Scientist: How does an antibody grip a mostly helical surface where acidic side chains lie among aromatic and aliphatic ones? Burying a carboxylate costs water contacts that something has to replace. The target is a glycosyltransferase family 2 protein from Staphylococcus, possibly just one domain of it.

Target sequence: MEKLLSIVVPVYNNAYFLETCIESINKLNINKDKIEAIFVDDRSSDNSLEIVESFATKYDFIKVIQLAENTGSPS

Starting antibody Fv: VH: EVQLVESGGGLIQPGGSLRLSCVVSGFTISSYSISWIRQAPGKGLEWVSVITRRGSTHYADSVKGRFTISRDSSQNTLYLQMNSLRAEDTAVYYCARKQRSEVAWGQGTLVTVSS VL: DIQMTQSPSPLSASVGDRVTITCQASQDGFSFFNWYQQKPGKAPKLLIHDATELQAGVPSRFSGSGSGTDFTFTISSLQPEDIATYYCQQEKNFPWTFGGGTKVEIK

Colleague: Every binding verdict here, like every structure, is computed rather than measured. Numbering runs sequentially along each chain. Antibody residues carry HC or LC, for heavy or light chain, and the rest belong to the target. Each trial is compared with the reference, the best design so far.

Scientist: Take LC S to N at position 31, in CDR-L1. The serine hydrogen-bonds to E23 through both side chain and backbone.

Colleague: That replacement is predicted to be damaging. Asparagine only grazes E23 and K27, and LC D50 loses its packing against Y59. The short hydroxyl probably suits a spacing that the longer amide cannot match.

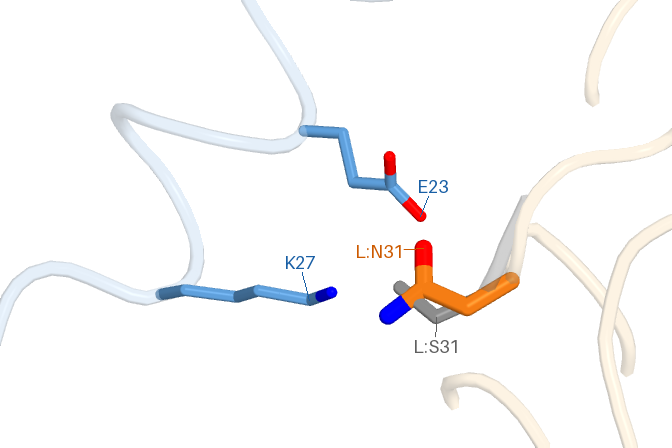
LC S to N at position 31 near E23 and K27, with the old side chain gray, the new one orange and target residues blue. Only one of the repeated predictions is pictured each time, with dashes for its possible hydrogen bonds; the text counts only contacts that most of the models share.

Scientist: What about HC R to Y at position 100, in CDR-H3? The arginine forms salt bridges with D33 and D60, lies against K32 and Y59, and hydrogen-bonds to the backbones of K32 and K58.

Colleague: Predicted binding is reduced. Tyrosine keeps the K58 backbone bond and the Y59 contact, but gives up K32 and both salt bridges. A neutral ring seems a poor substitute for a flexible cation beside this acidic loop.

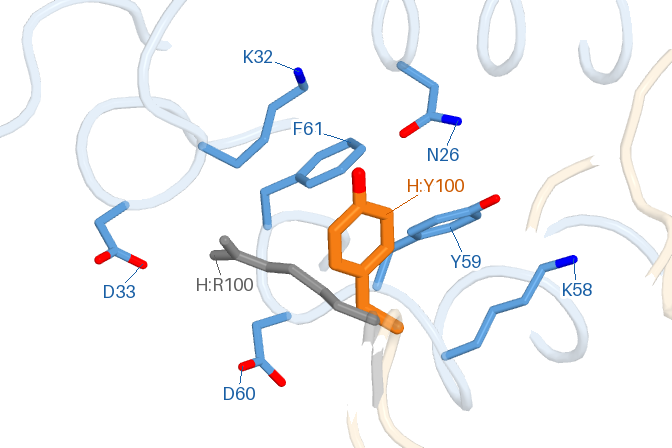
HC R to Y at position 100, with K32, D33, K58, Y59 and D60.

Scientist: Now a pair: HC R to H at position 54 and LC F to D at position 94. The arginine pairs with E53 and touches V64, while the phenylalanine rests on E50, E53 and S54.

Colleague: Together they are predicted to be severely damaging. No reliable bound arrangement emerges, so there are no new contacts to read. Aspartate beside those glutamates could be repulsive, and histidine probably forfeits the salt bridge, but their effects cannot be separated.

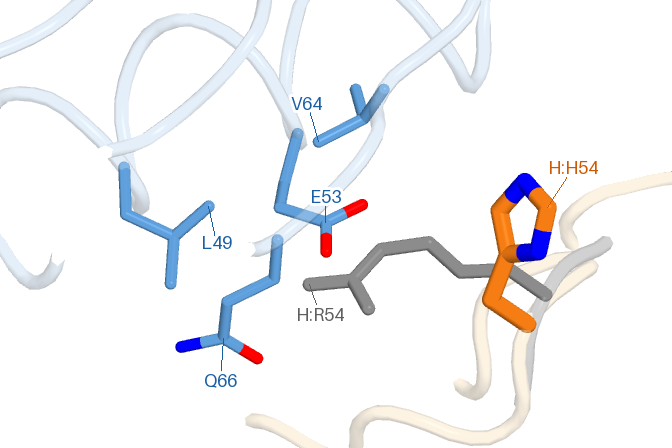
HC R to H at position 54, laid onto the earlier design's pose near E53 and V64.

Scientist: Consider HC Q to N at position 99 with LC K to Y at position 92. The glutamine touches D60. The lysine, in CDR-L3, forms a salt bridge with E19, packs against F55 and bonds to S54 through its backbone.

Colleague: The pair is predicted to be tolerated, and the reference stays. Asparagine scarcely reaches T57 and K58. Tyrosine lies against I51 and F55 and retains the backbone bond, so its packing may offset the lost charge pair.

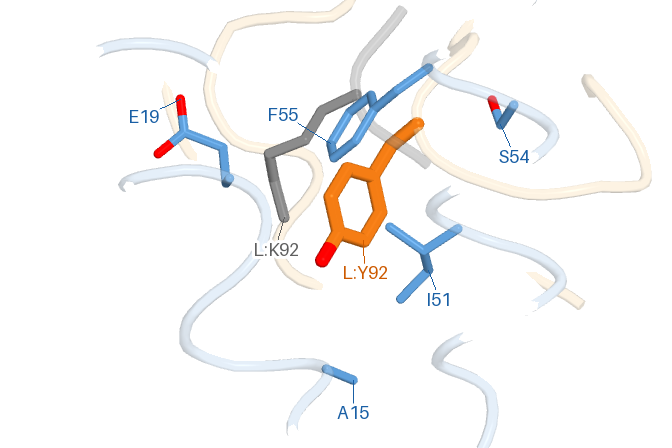
LC K to Y at position 92, with E19, I51, S54 and F55.

Scientist: And LC K to I at position 92 alone, replacing that same partner of E19 and F55?

Colleague: Predicted binding is essentially unchanged. Isoleucine keeps only the backbone bond to S54, while HC R53 gains a salt bridge with D60. The lysine's charge appears dispensable, and we keep the same reference.

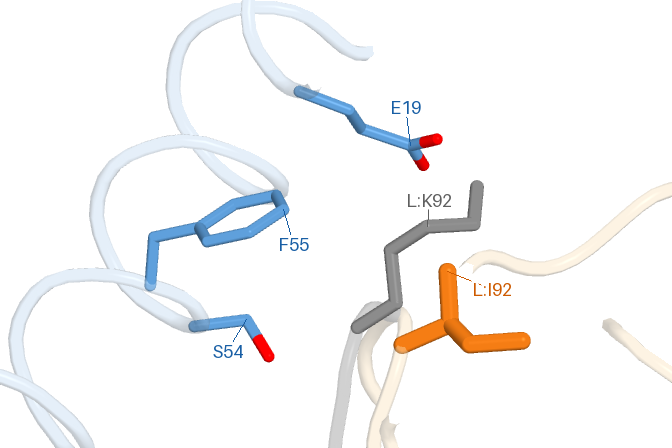
LC K to I at position 92, with E19, S54 and F55.

Scientist: How does HC R to G at position 100 fare? That is the arginine reaching K32, D33, Y59 and D60.

Colleague: Glycine is predicted to be damaging. Only the backbone bond to K58 survives at this position, and a new hydrogen bond from HC Q99 to D60 does not make up the difference. The side chain itself seems to matter.

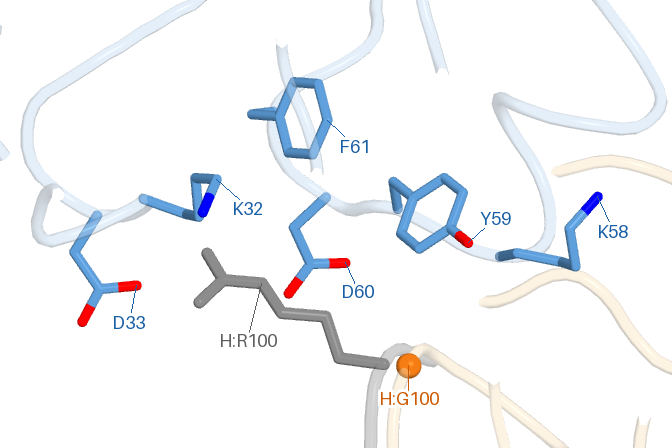
HC R to G at position 100, with K32, D33, K58, Y59 and D60.

Scientist: Next is LC F to Y at position 32, in CDR-L1. The ring sits against I22, E23, F55 and Y59.

Colleague: This is predicted to be advantageous, and it becomes the reference. Tyrosine hydrogen-bonds to E23, N26 and Y59 while packing against E23, F55, K58 and Y59. The hydroxyl probably satisfies polar groups that a bare ring merely covers. Elsewhere, HC R53 pairs with D60 and HC R100 leaves K32.

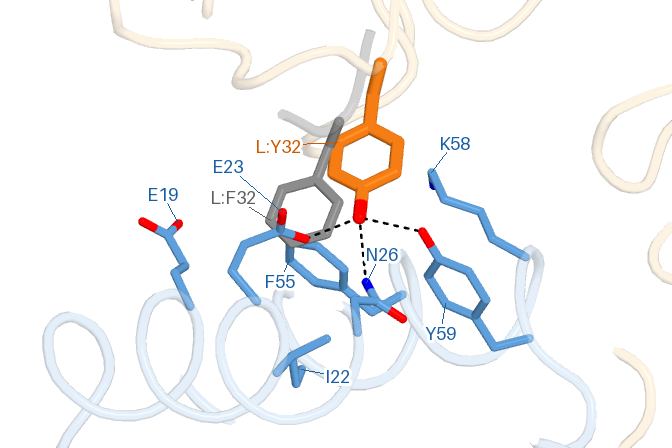
LC F to Y at position 32, with E23, N26, F55, K58 and Y59.

Scientist: On that background, what does LC K to R at position 92 do? The lysine still contacts E19, F55 and S54.

Colleague: It reduces predicted binding. Arginine preserves the E19 salt bridge and S54 backbone bond but loses the packing against E19 and F55. Isoleucine lost that packing without penalty on the earlier reference, so the contacts do not fully explain this.

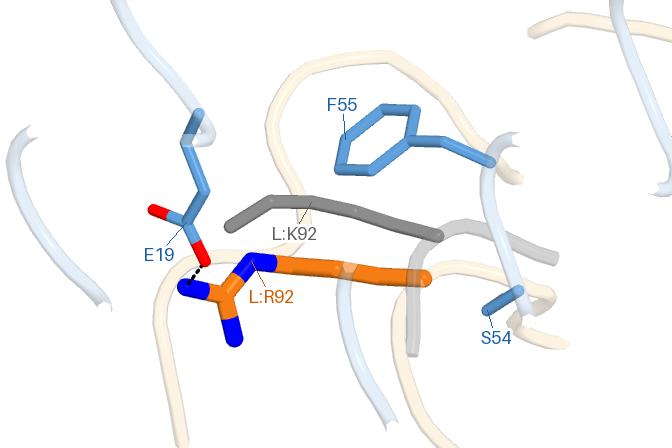
LC K to R at position 92, with E19, S54 and F55.

Scientist: Take HC Q to N at position 99 with HC R to L at position 100. In this reference the glutamine touches K58 and hydrogen-bonds to D60, and the arginine lies along K58 and Y59.

Colleague: The combination is predicted to be damaging. Asparagine touches K58 but misses D60. Leucine contacts Y59 and bonds backbone to backbone with K58, while LC Y32 loses its bond to Y59. The earlier trials make the loss of arginine my suspect, though this one does not isolate it.

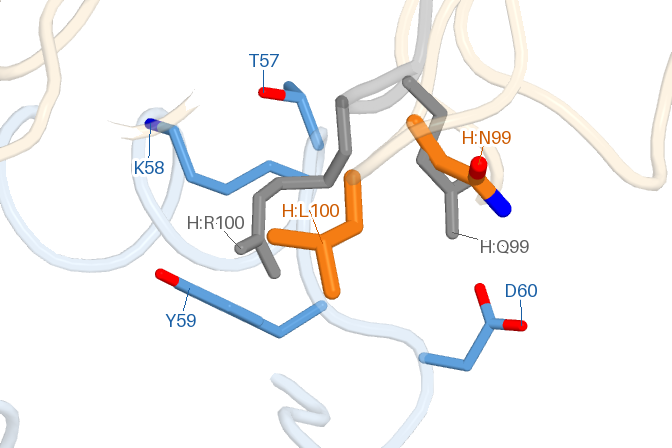
HC Q to N at position 99 and R to L at position 100, with K58, Y59 and D60.

Scientist: What of LC F to Y at position 30, where the ring touches E19, E23 and F55?

Colleague: Predicted binding stays about level, so it is not carried forward. Tyrosine packs only against E23, and its hydroxyl finds no partner on the target, which may be why it adds nothing.

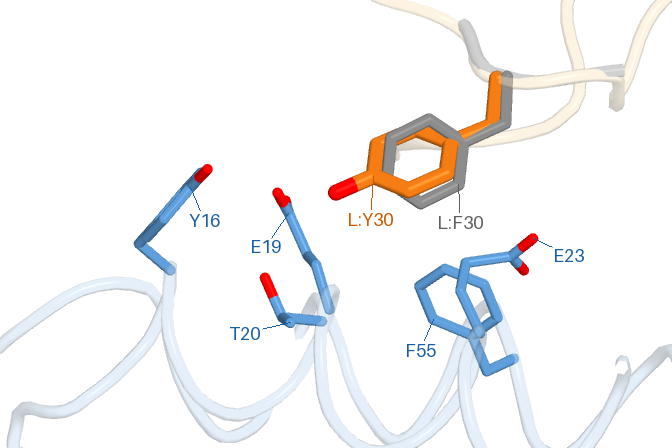
LC F to Y at position 30, with E19, E23 and F55.

Scientist: Then HC S to D at position 56, in CDR-H2, where the serine hydrogen-bonds to E53.

Colleague: Predicted binding is sharply reduced, and the complex cannot be placed with confidence. The likely cause is that a hydrogen-bond donor becomes a negative charge facing a glutamate.

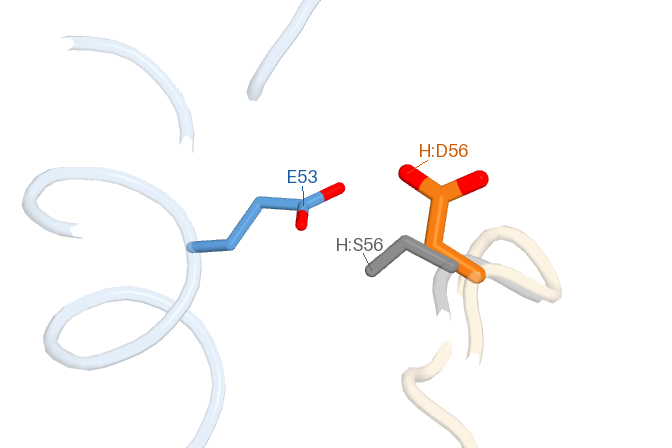
HC S to D at position 56, beside E53.

Scientist: Suppose we combine LC F to Y at position 30 with LC K to Y at position 92. Both old residues touch E19 and F55, and the lysine also supplies its salt bridge and S54 backbone bond.

Colleague: Predicted binding is improved, and both replacements enter the reference. LC Y30 rests on E19, and LC Y92 covers I51 and F55 while keeping the S54 bond. LC Y32 trades its Y59 contacts for packing and a hydrogen bond with E19, and HC R100 now bonds to Y59. Removing the lysine may free E19 for LC Y32. LC Y30 alone was neutral, but LC Y92 has no solo trial, so the gain may need both.

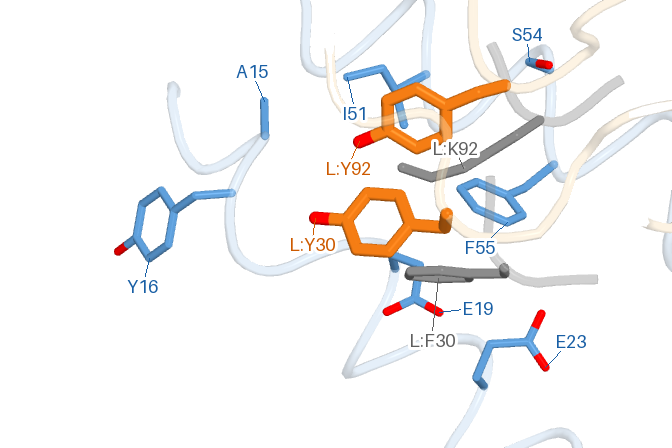
LC F to Y at position 30 and K to Y at position 92, with E19, E23, I51 and F55.

Scientist: How about HC S to D at position 56 alongside HC K to R at position 98? The serine bonds to E53, and the lysine just brushes T57.

Colleague: That is predicted to be severely damaging. Arginine hardly contacts T57 and K58, while aspartate sits close to the like charge of E53. This supports the repulsion inferred for aspartate alone.

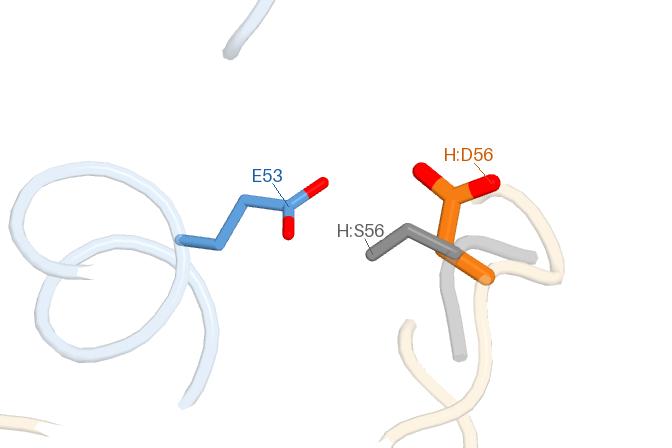
HC S to D at position 56, with E53.

Scientist: Next, LC N to T at position 93, in CDR-L3. The asparagine packs against I51.

Colleague: Threonine is predicted to be advantageous and joins the reference. It also touches I51, while LC Y92 gains contact with E19 and LC W96 loses its packing against S54. A branched side chain with a methyl group may suit isoleucine or steady the loop, but the contacts leave the cause unclear.

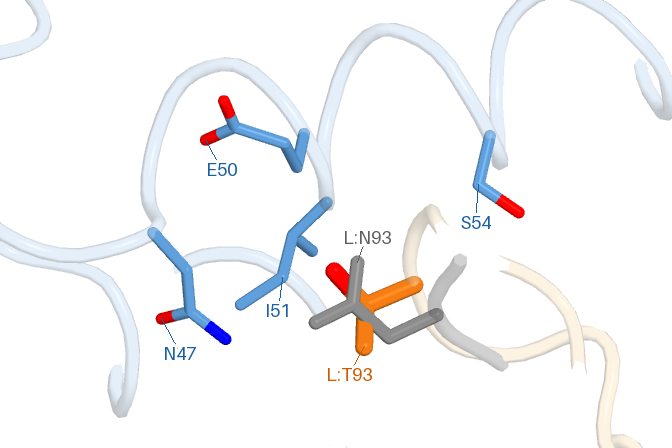
LC N to T at position 93, with N47, E50, I51 and S54.

Scientist: And HC R to Y at position 54? The arginine has its E53 salt bridge and V64 contact.

Colleague: This is predicted to be tolerated, with no change of reference. Tyrosine hydrogen-bonds to the I62 backbone and lies against K63, which plausibly compensates. So this salt bridge looks replaceable.

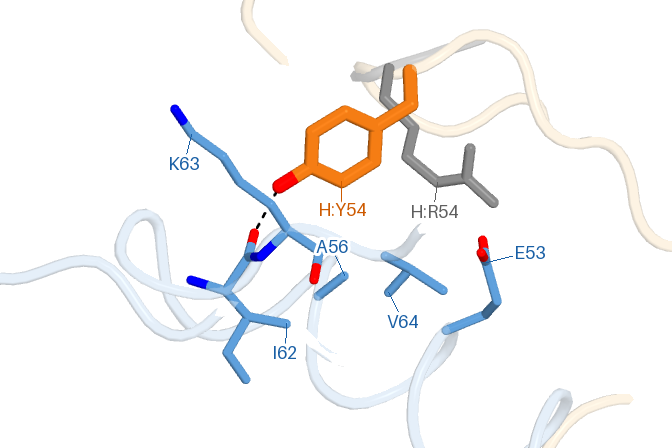
HC R to Y at position 54, with E53, I62, K63 and V64.

Scientist: What does HC Q to N at position 99 do by itself? The glutamine touches K58 and bonds to D60.

Colleague: It leaves predicted binding about unchanged, and glutamine stays. The shorter amide loses both contacts and only skims T57, suggesting that they contribute little. That also strengthens the case against the leucine it accompanied earlier.

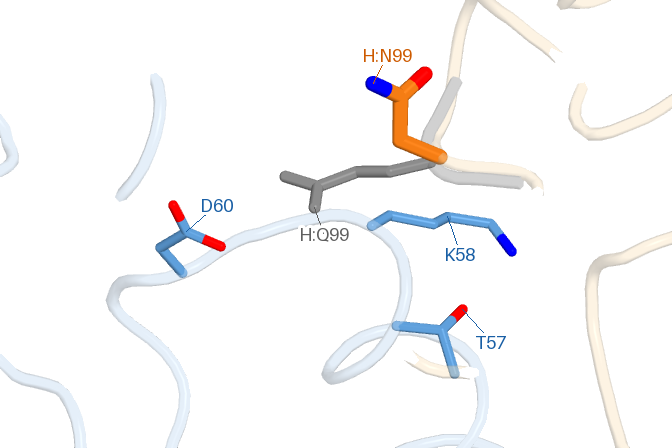
HC Q to N at position 99, with T57, K58 and D60.

Scientist: Consider LC Y to L at position 32. The tyrosine now hydrogen-bonds to E19 and E23 and packs against E19, F55 and K58.

Colleague: Predicted binding is greatly reduced. Leucine still meets F55 and K58 but engages neither glutamate. Hydrophobic contact alone seems insufficient here.

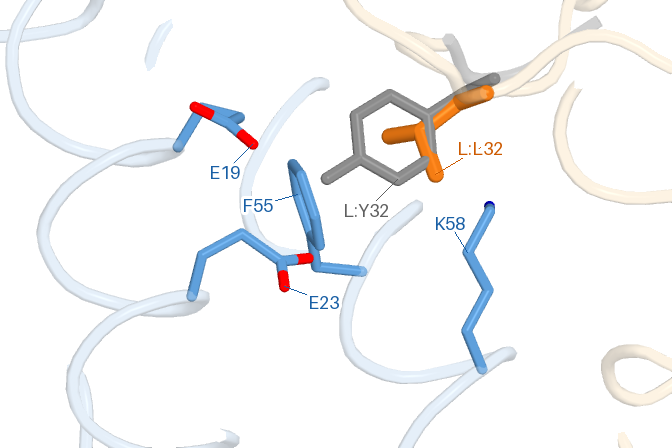
LC Y to L at position 32, with E19, E23, F55 and K58.

Scientist: And LC Y to F at position 32, starting from those same bonds and packing contacts?

Colleague: Phenylalanine is also predicted to be severely damaging. It keeps the packing against E19, F55 and K58, but the glutamate hydrogen bonds vanish, as does the bond from HC R100 to Y59. Since only the hydroxyl is removed, it probably anchors this patch.

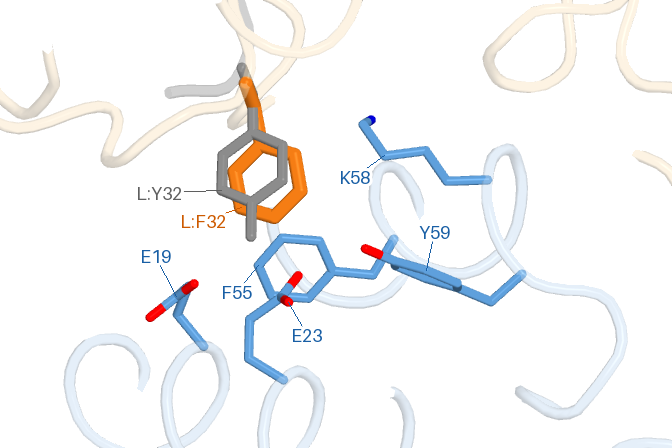
LC Y to F at position 32, with E19, E23, F55, K58 and Y59.

Scientist: Which design comes out best overall?

Colleague: The one with LC F to Y at positions 30 and 32, K to Y at position 92 and N to T at position 93, and an unaltered HC. Its predicted binding is greatly improved over the start, and its interface is modelled with confidence.

Final sequence: VH: EVQLVESGGGLIQPGGSLRLSCVVSGFTISSYSISWIRQAPGKGLEWVSVITRRGSTHYADSVKGRFTISRDSSQNTLYLQMNSLRAEDTAVYYCARKQRSEVAWGQGTLVTVSS VL: DIQMTQSPSPLSASVGDRVTITCQASQDGYSYFNWYQQKPGKAPKLLIHDATELQAGVPSRFSGSGSGTDFTFTISSLQPEDIATYYCQQEYTFPWTFGGGTKVEIK

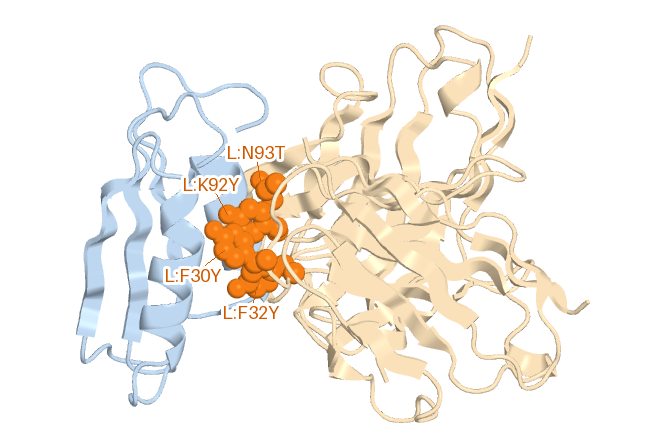
The final complex, with the target pale blue, the antibody pale orange and side chains that differ from the start as orange spheres.

Scientist: So what does this target want from a binder?

Colleague: The predictions favor tyrosine at LC 32, with its ring against F55 and K58 and its hydroxyl serving E19 and E23. Around it they favor tyrosines together at LC 30 and 92, covering E19, I51 and F55, threonine at LC 93 and the small serine at LC 31. On the HC, they favor arginine at 100 beside K58 and Y59, and serine as a neutral donor at 56 facing E53. HC 54 accepts arginine or tyrosine, and HC 99 either amide. HC R53, LC F94 and LC W96 also line the modelled interface, though none is varied alone.

The predictions argue against a negative charge near E53, removing the LC 32 hydroxyl, trading away HC R100, or putting arginine at LC 92. On this acidic surface, they reward well-placed hydroxyls and packing, and a salt bridge is not automatically a gain.